# Mutating a nanobody against prefoldin subunit beta

The target was prefoldin subunit beta from the DPANN group.

Target sequence: MSEKLAQLQMIEQNLQQLLSQKQQFNGIMVEIDSALEELGKTEDAYKIVGNVMVKVSKPELSKELGEKKERTEIRIKSIEKQEDKLKEKAEALRAEVMEDMNKKEQKKK

Starting nanobody, numbered sequentially along the chain: QVQLQESGGGLVQAGGSLRLSCAVSGILVRDNAMYWYRQAPGKQRELVAIINPRGNTDYADSAKGRFTISRDNTKNTVYLQMDNLKPEDTAVYYCNAVRKRVQYWGQGTQVTVSS

Predicted complex (target, then binder):
């Protein structure tokens, strides 16, 4: 395998890893949104700390979840920026690979 | 709408052969680079073969001399001929295309090579 093909495969593996991370954070976002919705319906709020369920103030938990949502959104945006850079690099590298493949065929003729 | 569908996988004994097919719609195989990848259980997906728009080919080292990528522009189909199969070739094989930085993948076809 040429060095450029190895680089392209490495980029593809990194993109798969970023997608997996983004899916994990998207799952966290769904959980946060669900928790915030249920807090609007309940009188009491609880959270789990180290396998112990602790009663907490509803406004404080809502604020904590909102802050976690913001942090998680920032992480997702960072991952998306990394994805964009890798996709640009992969596009350029694919063009080089295709040109190299055409040069190989011309040499055989 | 780009769609890729692989077929032709199955169970084969070591040393045997299989031909995989990838039916393509939404793009022309003659105008786009087409790829075969494979993924063994618990491993990352790896590139196997490339055919570019001019019909030139390239292969991963593990596939050279045993696998041949080809296409039929009339049927808009890409093939992977796999000869002298080994147990380490056991994987799900995926057809892939990239258009406007978007990757399209088929559902994959299972290839199992028994010793």
């Amino acid at each position: 395998m040429s060095e450029k093909l190895a680089q392209l495969q490495m980029i593809e593996q990194n993109l798969q890893q970023l997608l997996s991370q983004k899916q994990q954070f998207n799952g966290i976002m769904v959980e946060i949104d669900s928790a915030l919705e249920e807090l609007g319906k309940t009188e009491d709020a609880y959270k789990i700390v180290g396998n112990v369920m602790v009663k907490v103030s509803k406004p404080e938990l809502s604020k904590e979840l909102g802050e976690k949502k913001e942090r998680t959104e920032i992480r997702i945006k960072s991952i998306e920026k990394q994805e964009d850079k890798l996709k640009e690099k992969a596009e350029a590298l694919r063009a080089e690979v295709m040109e190299d493949m055409n040069k190989k065929e011309q040499k055989k003729k | 709408q780009v769609q890729l569908q692989e077929s032709g996988g199955g169970l084969v004994q070591a040393g045997g052969s299989l031909r995989l097919s990838c039916a393509v719609s939404g793009i022309l195989v003659r105008d786009n680079a087409m790829y075969w990848y494979r993924q063994a259980p618990g491993k990352q997906r790896e590139l196997v073969a490339i055919i570019n728009p001019r019909g030139n080919t390239d292969y991963a080292d593990s596939a050279k001399g045993r696998f041949t990528i080809s296409r039929d522009n009339t049927k808009n189909t890409v093939y992977l001929q796999m000869d002298n199969l080994k147990p380490e070739d056991t994987a799900v094989y995926y057809c892939n295309a990239v258009r406007k930085r978007v990757q399209y993948w088929g559902q994959g076809t299972q290839v199992t090579v028994s010793s």

All structures and effects on binding described here came from computed models of the complex, and none was measured.

## 1. N56H

N56H, in the nanobody's CDR2, left predicted binding about the same. The asparagine had rested against target M101 and E105, with hydrogen bonds to N102 and the backbone of M101. Histidine touched all three residues and kept the bond to N102, but the backbone bond disappeared, as did the contact between binder I50 and target M98. The polar ring seemed an adequate substitute with no net benefit, and the starting design remained the running best.

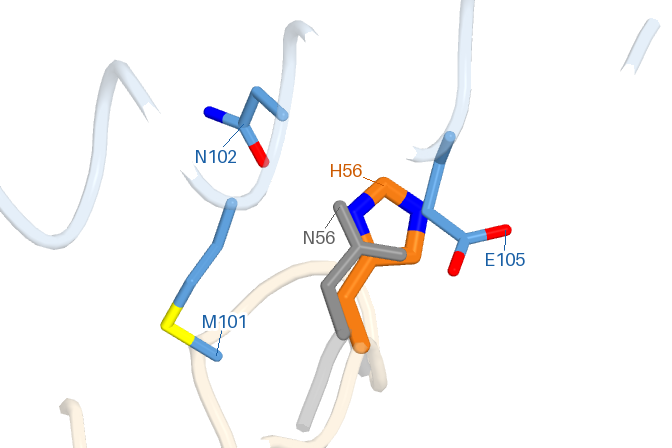
N56H beside target M101, N102 and E105, with the old side chain in gray, the new one in orange and the target residues in blue. These views use one predicted model apiece and draw its polar contacts as dashes; the text goes by what most predictions agree on, which may be fewer bonds.

## 2. R54K

The CDR2 mutation R54K ranked level with the running best and was not kept. Lysine lay against target N102 as arginine had, suggesting that either long, flexible, basic side chain suited the spot. Elsewhere, binder R101 picked up a contact with target K87, while binder N56 lost its hydrogen bond to the backbone of target M101.

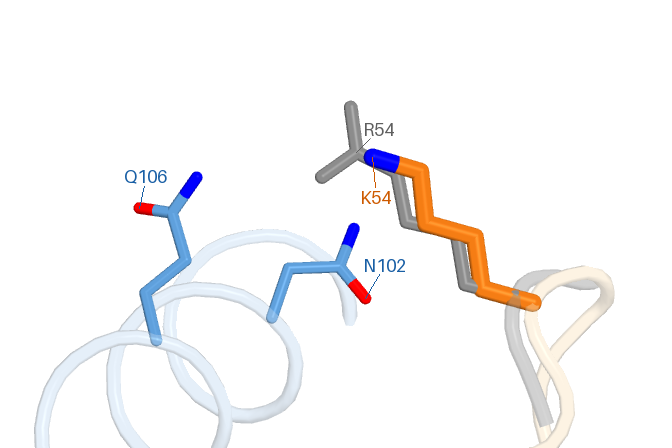
R54K with target N102 and Q106.

## 3. Y35G

Y35G, in CDR1, was predicted to be severely damaging. The tyrosine had packed against target M98, a natural pairing of an aromatic ring with methionine. With the side chain gone, the nanobody could not be placed reliably on the target, so there were no new contacts to interpret. Glycine may have left a cavity at the interface or loosened the nanobody's own backbone. Y35 stayed.

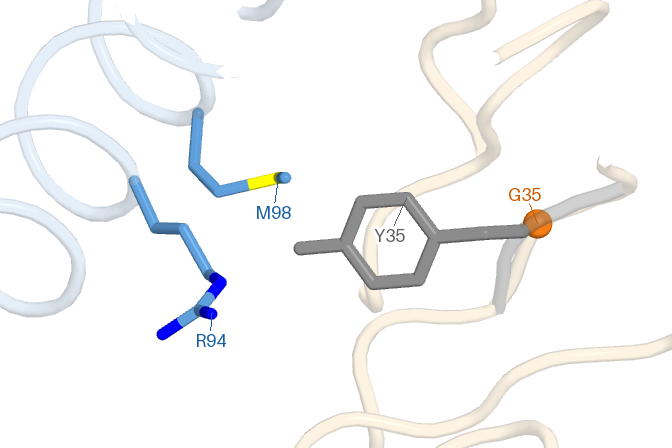
Y35G laid onto the earlier design's pose, with target R94 and M98.

## 4. Y35W

With Y35W at the same position, predicted binding was weaker than for the running best. Tryptophan retained the contact with target M98 and also reached L8 and R94. In addition, binder L47 met target L5, and binder N56 formed a hydrogen bond to target E105. These gains did not explain the decline, although the larger ring may have fitted less comfortably. Tyrosine had outranked both a smaller and a larger residue, and it was retained.

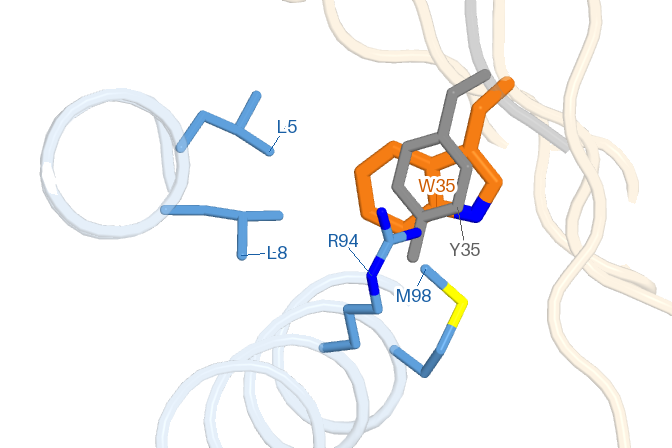
Y35W among target L5, L8, R94 and M98.

## 5. D58E

The variant carrying D58E in CDR2 was expected to be a stronger binder, and it became the running best. Aspartate had sat against target L5 and M101. Glutamate kept M101, exchanged L5 for M1 and formed a salt bridge with target K104. Since the charge was unchanged, the likely advantage was reach, with an extra methylene bringing the carboxylate within range of the lysine.

The surroundings adjusted too. Binder N56 gained a hydrogen bond to target E105 and binder R101 touched target K87, while binder I50 lost contact with target M98.

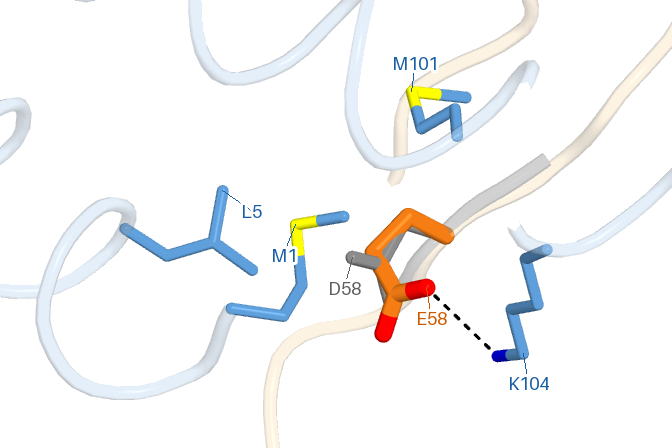
D58E with target M1, L5, M101 and K104.

## 6. N56V

On the D58E background, N56V was predicted to be tolerated, with no real change in rank. Valine preserved the packing against target M101 and E105, but its hydrocarbon side chain could not reproduce the asparagine's hydrogen bonds to N102, E105 and the M101 backbone. Those bonds apparently added little in this setting, perhaps because water could satisfy the same groups about as well. The running best was unchanged.

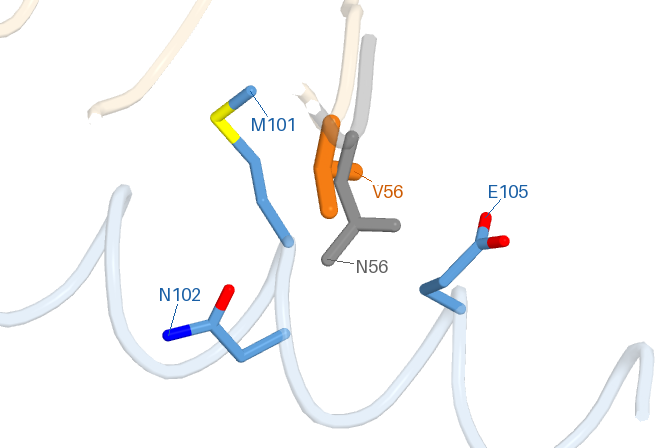
N56V beside target M101, N102 and E105.

## 7. T57V

T57V, at the next CDR2 position, made no appreciable difference to predicted binding and was not carried forward. Threonine had only grazed target M101, and the similarly shaped valine did the same. Exchanging a hydroxyl for a methyl group probably mattered little at a position so loosely involved with the target.

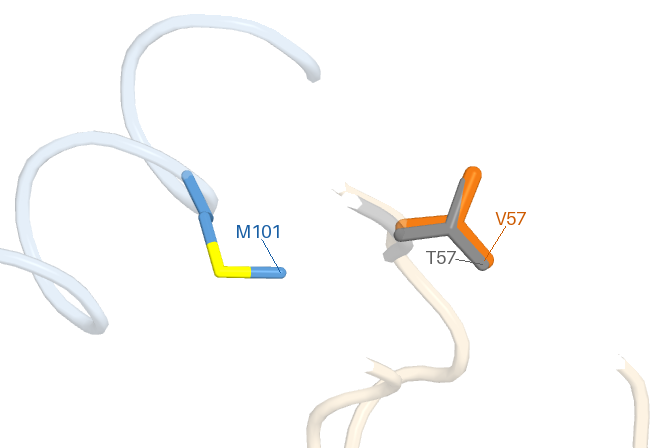
T57V with target M101.

## 8. N56Y

The N56Y variant ranked about the same as the running best. Tyrosine lay across target M101, N102 and E105 without any of the asparagine's hydrogen bonds. In the binder's framework, the backbone of R45 gained a hydrogen bond to target Q9, and Y37 lost its contact with target E12. Position 56 had so far accepted polar, branched and large aromatic side chains without profiting from any, and asparagine stayed.

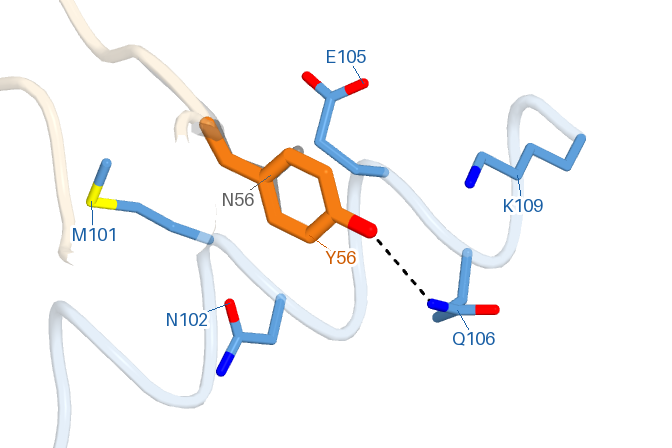
N56Y alongside target M101, N102, E105, Q106 and K109.

## 9. N52S

N52S, also in CDR2, was predicted to be advantageous and joined D58E in the running best. The asparagine had packed against target M101 and hydrogen-bonded to N102, whereas the shorter serine only brushed M98 and M101.

The new interactions appeared elsewhere. Binder R54 now formed a hydrogen bond to target N102, while binder N56 gave up its bonds to N102 and E105. In the framework, the R45 backbone bonded to target Q13, and E46 came against target Q9. A plausible reading was that a smaller residue at 52 let the nanobody settle differently against the helices, which more than repaid the loss of direct contact.

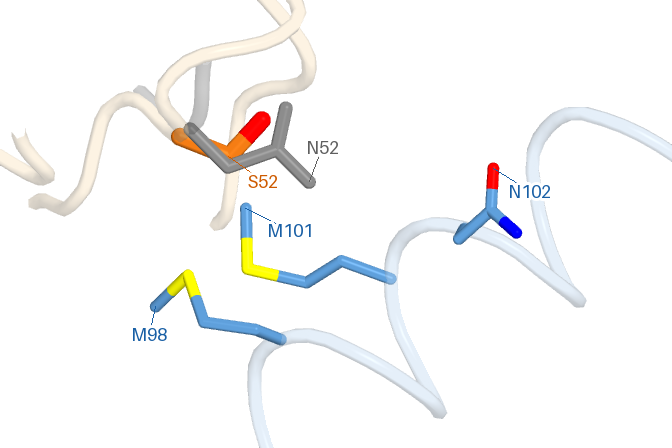
N52S near target M98, M101 and N102.

## 10. N56V

N56V was tried again, now with S52 present, and this time it ranked worse. Locally little changed, since valine touched target M101 and E105 just as asparagine did. However, binder R54 lost its hydrogen bond to target N102, and binder Y35 lost a contact it had by then made with target R94.

The same mutation had been neutral alongside N52, so the arrangement adopted with S52 may have been less able to accommodate a branched side chain at 56. Tolerance on one background had not transferred to the next, and N56 was kept.

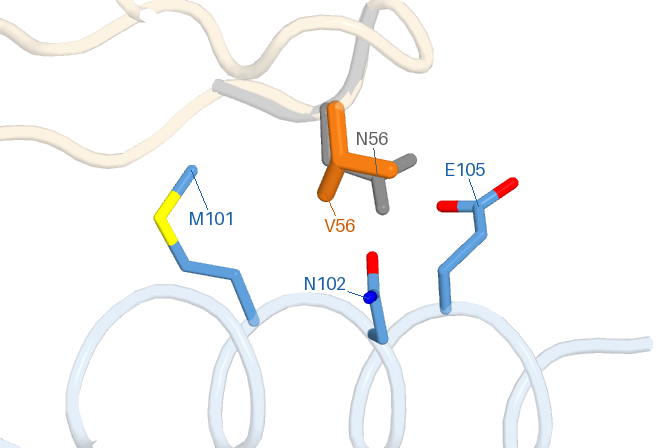
N56V with target M101, N102 and E105.

## 11. K100G

Predicted binding became stronger with K100G in CDR3, and the mutation was carried forward with N52S and D58E. Both lysine and glycine made only marginal contact with target E91 and R94, and nothing changed elsewhere, so the contacts offered no explanation. Glycine might have eased the loop's conformation, or removing a positive charge near target R94 might have helped, but both ideas were conjecture.

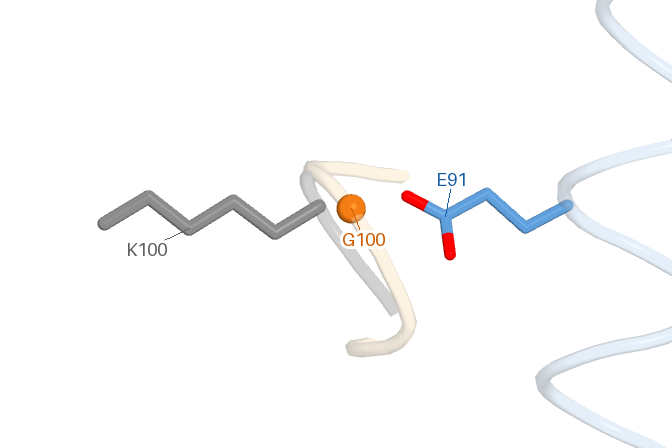
K100G near target E91.

## 12. E58Y

The E58Y variant was expected to be a much weaker binder and was set aside. Tyrosine kept the glutamate's contacts with target M1 and M101 and added L5, but the salt bridge to K104 was gone.

The framework was affected as well: binder Y37 parted from target E12, binder E46 parted from target Q9, and the R45 backbone lost its bond to target Q13. New hydrogen bonds from binder Q44 to target Q13 and from binder N56 to target N102 did not compensate. The loss of the charge pair, compounded by a bulky ring shifting the fit, probably accounted for the large drop.

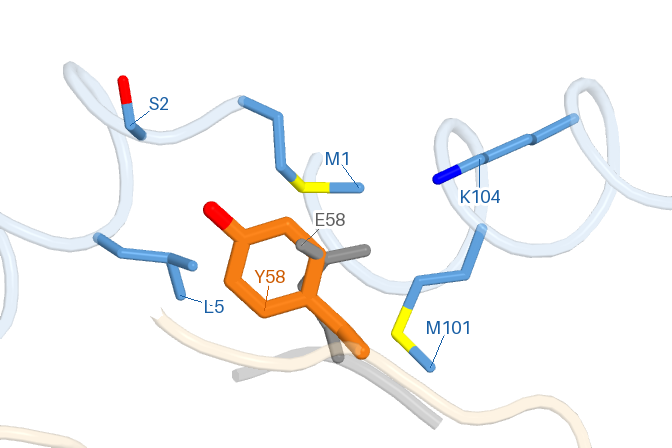
E58Y among target M1, S2, L5, M101 and K104.

## 13. E58L

E58L weakened predicted binding, though less than tyrosine had. Leucine likewise touched target M1, L5 and M101 and could not pair with K104, and binder R54 lost its hydrogen bond to target N102. Despite the hydrophobic neighbours, extra packing seemed a poor trade for the salt bridge. Of the four residues seen at 58, only glutamate combined a negative charge with the length to reach the lysine, and it remained in place.

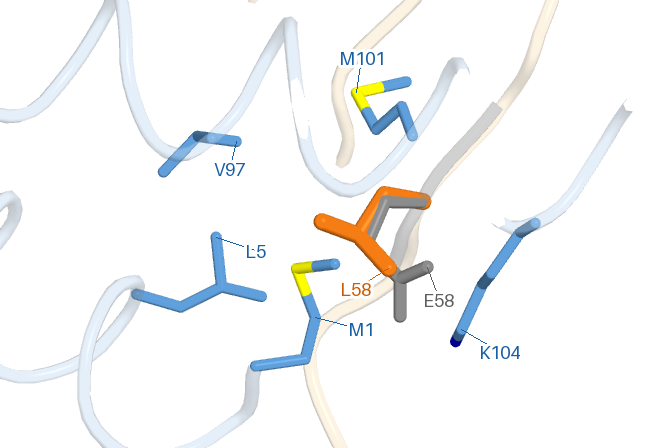
E58L among target M1, L5, V97, M101 and K104.

## 14. R54Y

R54Y ranked far worse than the running best and was dropped. Arginine had both packed against target N102 and hydrogen-bonded to it. The tyrosine variant gave no trustworthy binding geometry, which left the cause uncertain. Given the earlier tolerance of lysine, the position may have needed flexibility, a positive charge or both, and a rigid, neutral ring offered neither.

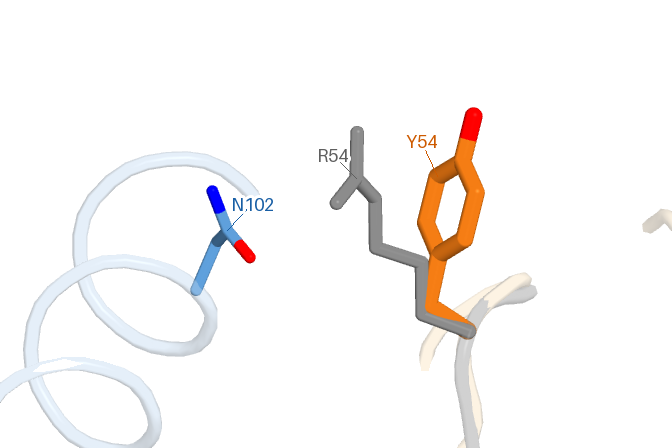
R54Y laid onto the earlier design's pose, with target N102.

## 15. Q103H

In CDR3, Q103H made predicted binding much weaker. The glutamine had hydrogen-bonded to target E12, while histidine lost that bond and only skimmed target R94. Its shorter, stiffer side chain may have been unable to put a donor where the amide had been.

Binder Y37 formed a hydrogen bond to target E12 instead, and the R45 backbone switched from target Q13 to Q16, about a helical turn away. Binder E46 and L47 lost their packing against target Q9 and L5, respectively, and binder N56 bonded to the backbone of target M101. Together these changes suggested that the framework had slipped along the helix. Q103 was retained.

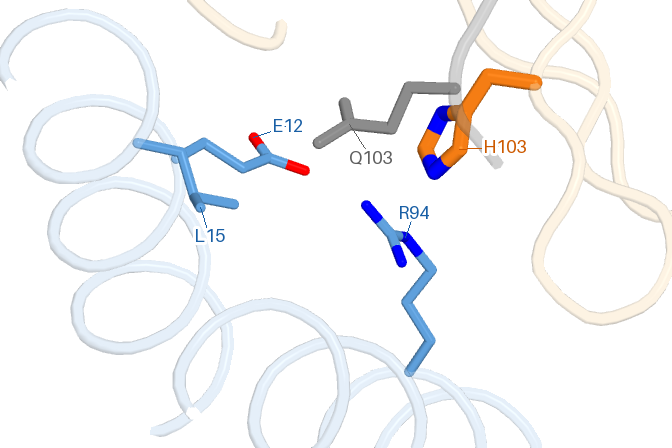
Q103H with target E12, L15 and R94.

## 16. I50Y

The CDR2 mutation I50Y was predicted to be highly damaging, and the running best stood. Isoleucine had made a hydrophobic contact with target M101, a residue also flanked by binder N56 and E58. No dependable model of the complex emerged with tyrosine. Its longer ring and polar hydroxyl may have been too much for that space, although there were no contacts to confirm this.

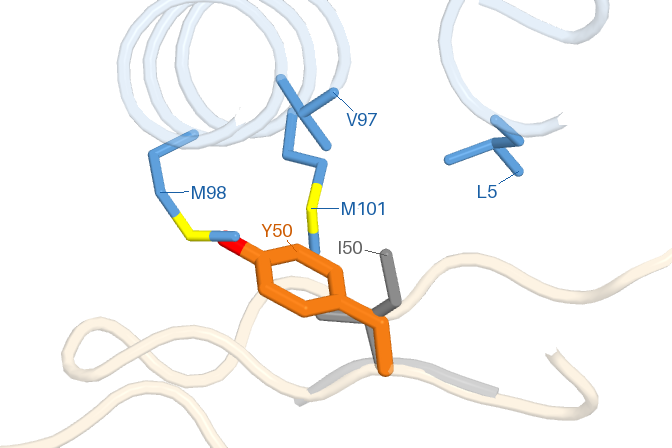
I50Y laid onto the earlier design's pose, with target L5, V97, M98 and M101.

## 17. R54K

R54K, repeated on the background of N52S, D58E and K100G, left predicted binding essentially unchanged. Lysine kept the hydrogen bond to target N102, though it lacked the arginine's packing against that residue. The two basic side chains had now ranked alike on two backgrounds, consistent with a preference for a flexible, positively charged residue. Arginine stayed.

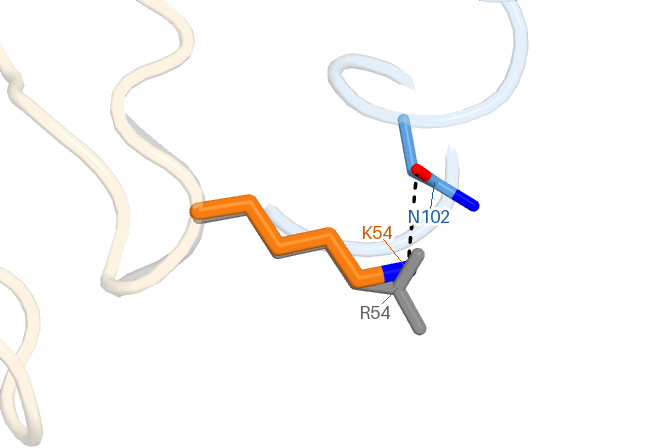
R54K beside target N102.

## The resulting design

The overall best design carried N52S, D58E and K100G. It ranked far better than the starting nanobody, and its interface was predicted with moderate confidence.

Final sequence: QVQLQESGGGLVQAGGSLRLSCAVSGILVRDNAMYWYRQAPGKQRELVAIISPRGNTEYADSAKGRFTISRDNTKNTVYLQMDNLKPEDTAVYYCNAVRGRVQYWGQGTQVTVSS

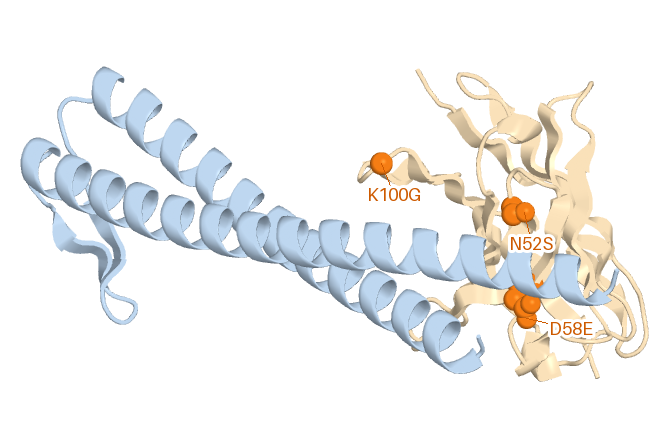
The whole final complex, with the target in pale blue, the binder in pale orange and the side chains that differ from the start as orange spheres.

## What this target wants from a binder

The predictions favored a snug, largely hydrophobic centre, with binder A33 against target M98, I50 against M101, and Y35 and V98 against R94. Tyrosine was the preferred residue among those tried at 35, and aliphatic isoleucine at 50.

Around that centre, they favored polar side chains long enough to reach their partners: glutamate at 58 for target K104, arginine or lysine at 54 for target N102, and glutamine at 103 for target E12. Binder R101 formed salt bridges with target E88 and E91, and framework residues Y37, Q44 to L47 and W105 lined target L5, Q9, E12 and Q13. These, like A33 and V98, were never mutated, so their importance rested on modelled contacts alone.

Small residues were favored at two positions, serine at 52 and glycine at 100, even though neither made much contact. Position 57 accepted valine as readily as threonine. Position 56 was permissive alongside N52, but with S52 it favored asparagine over valine.

The predictions argued against introducing tyrosine at 50, 54 or 58, glycine or tryptophan at 35, and histidine at 103, and against trading the salt bridge at 58 for more hydrophobic packing.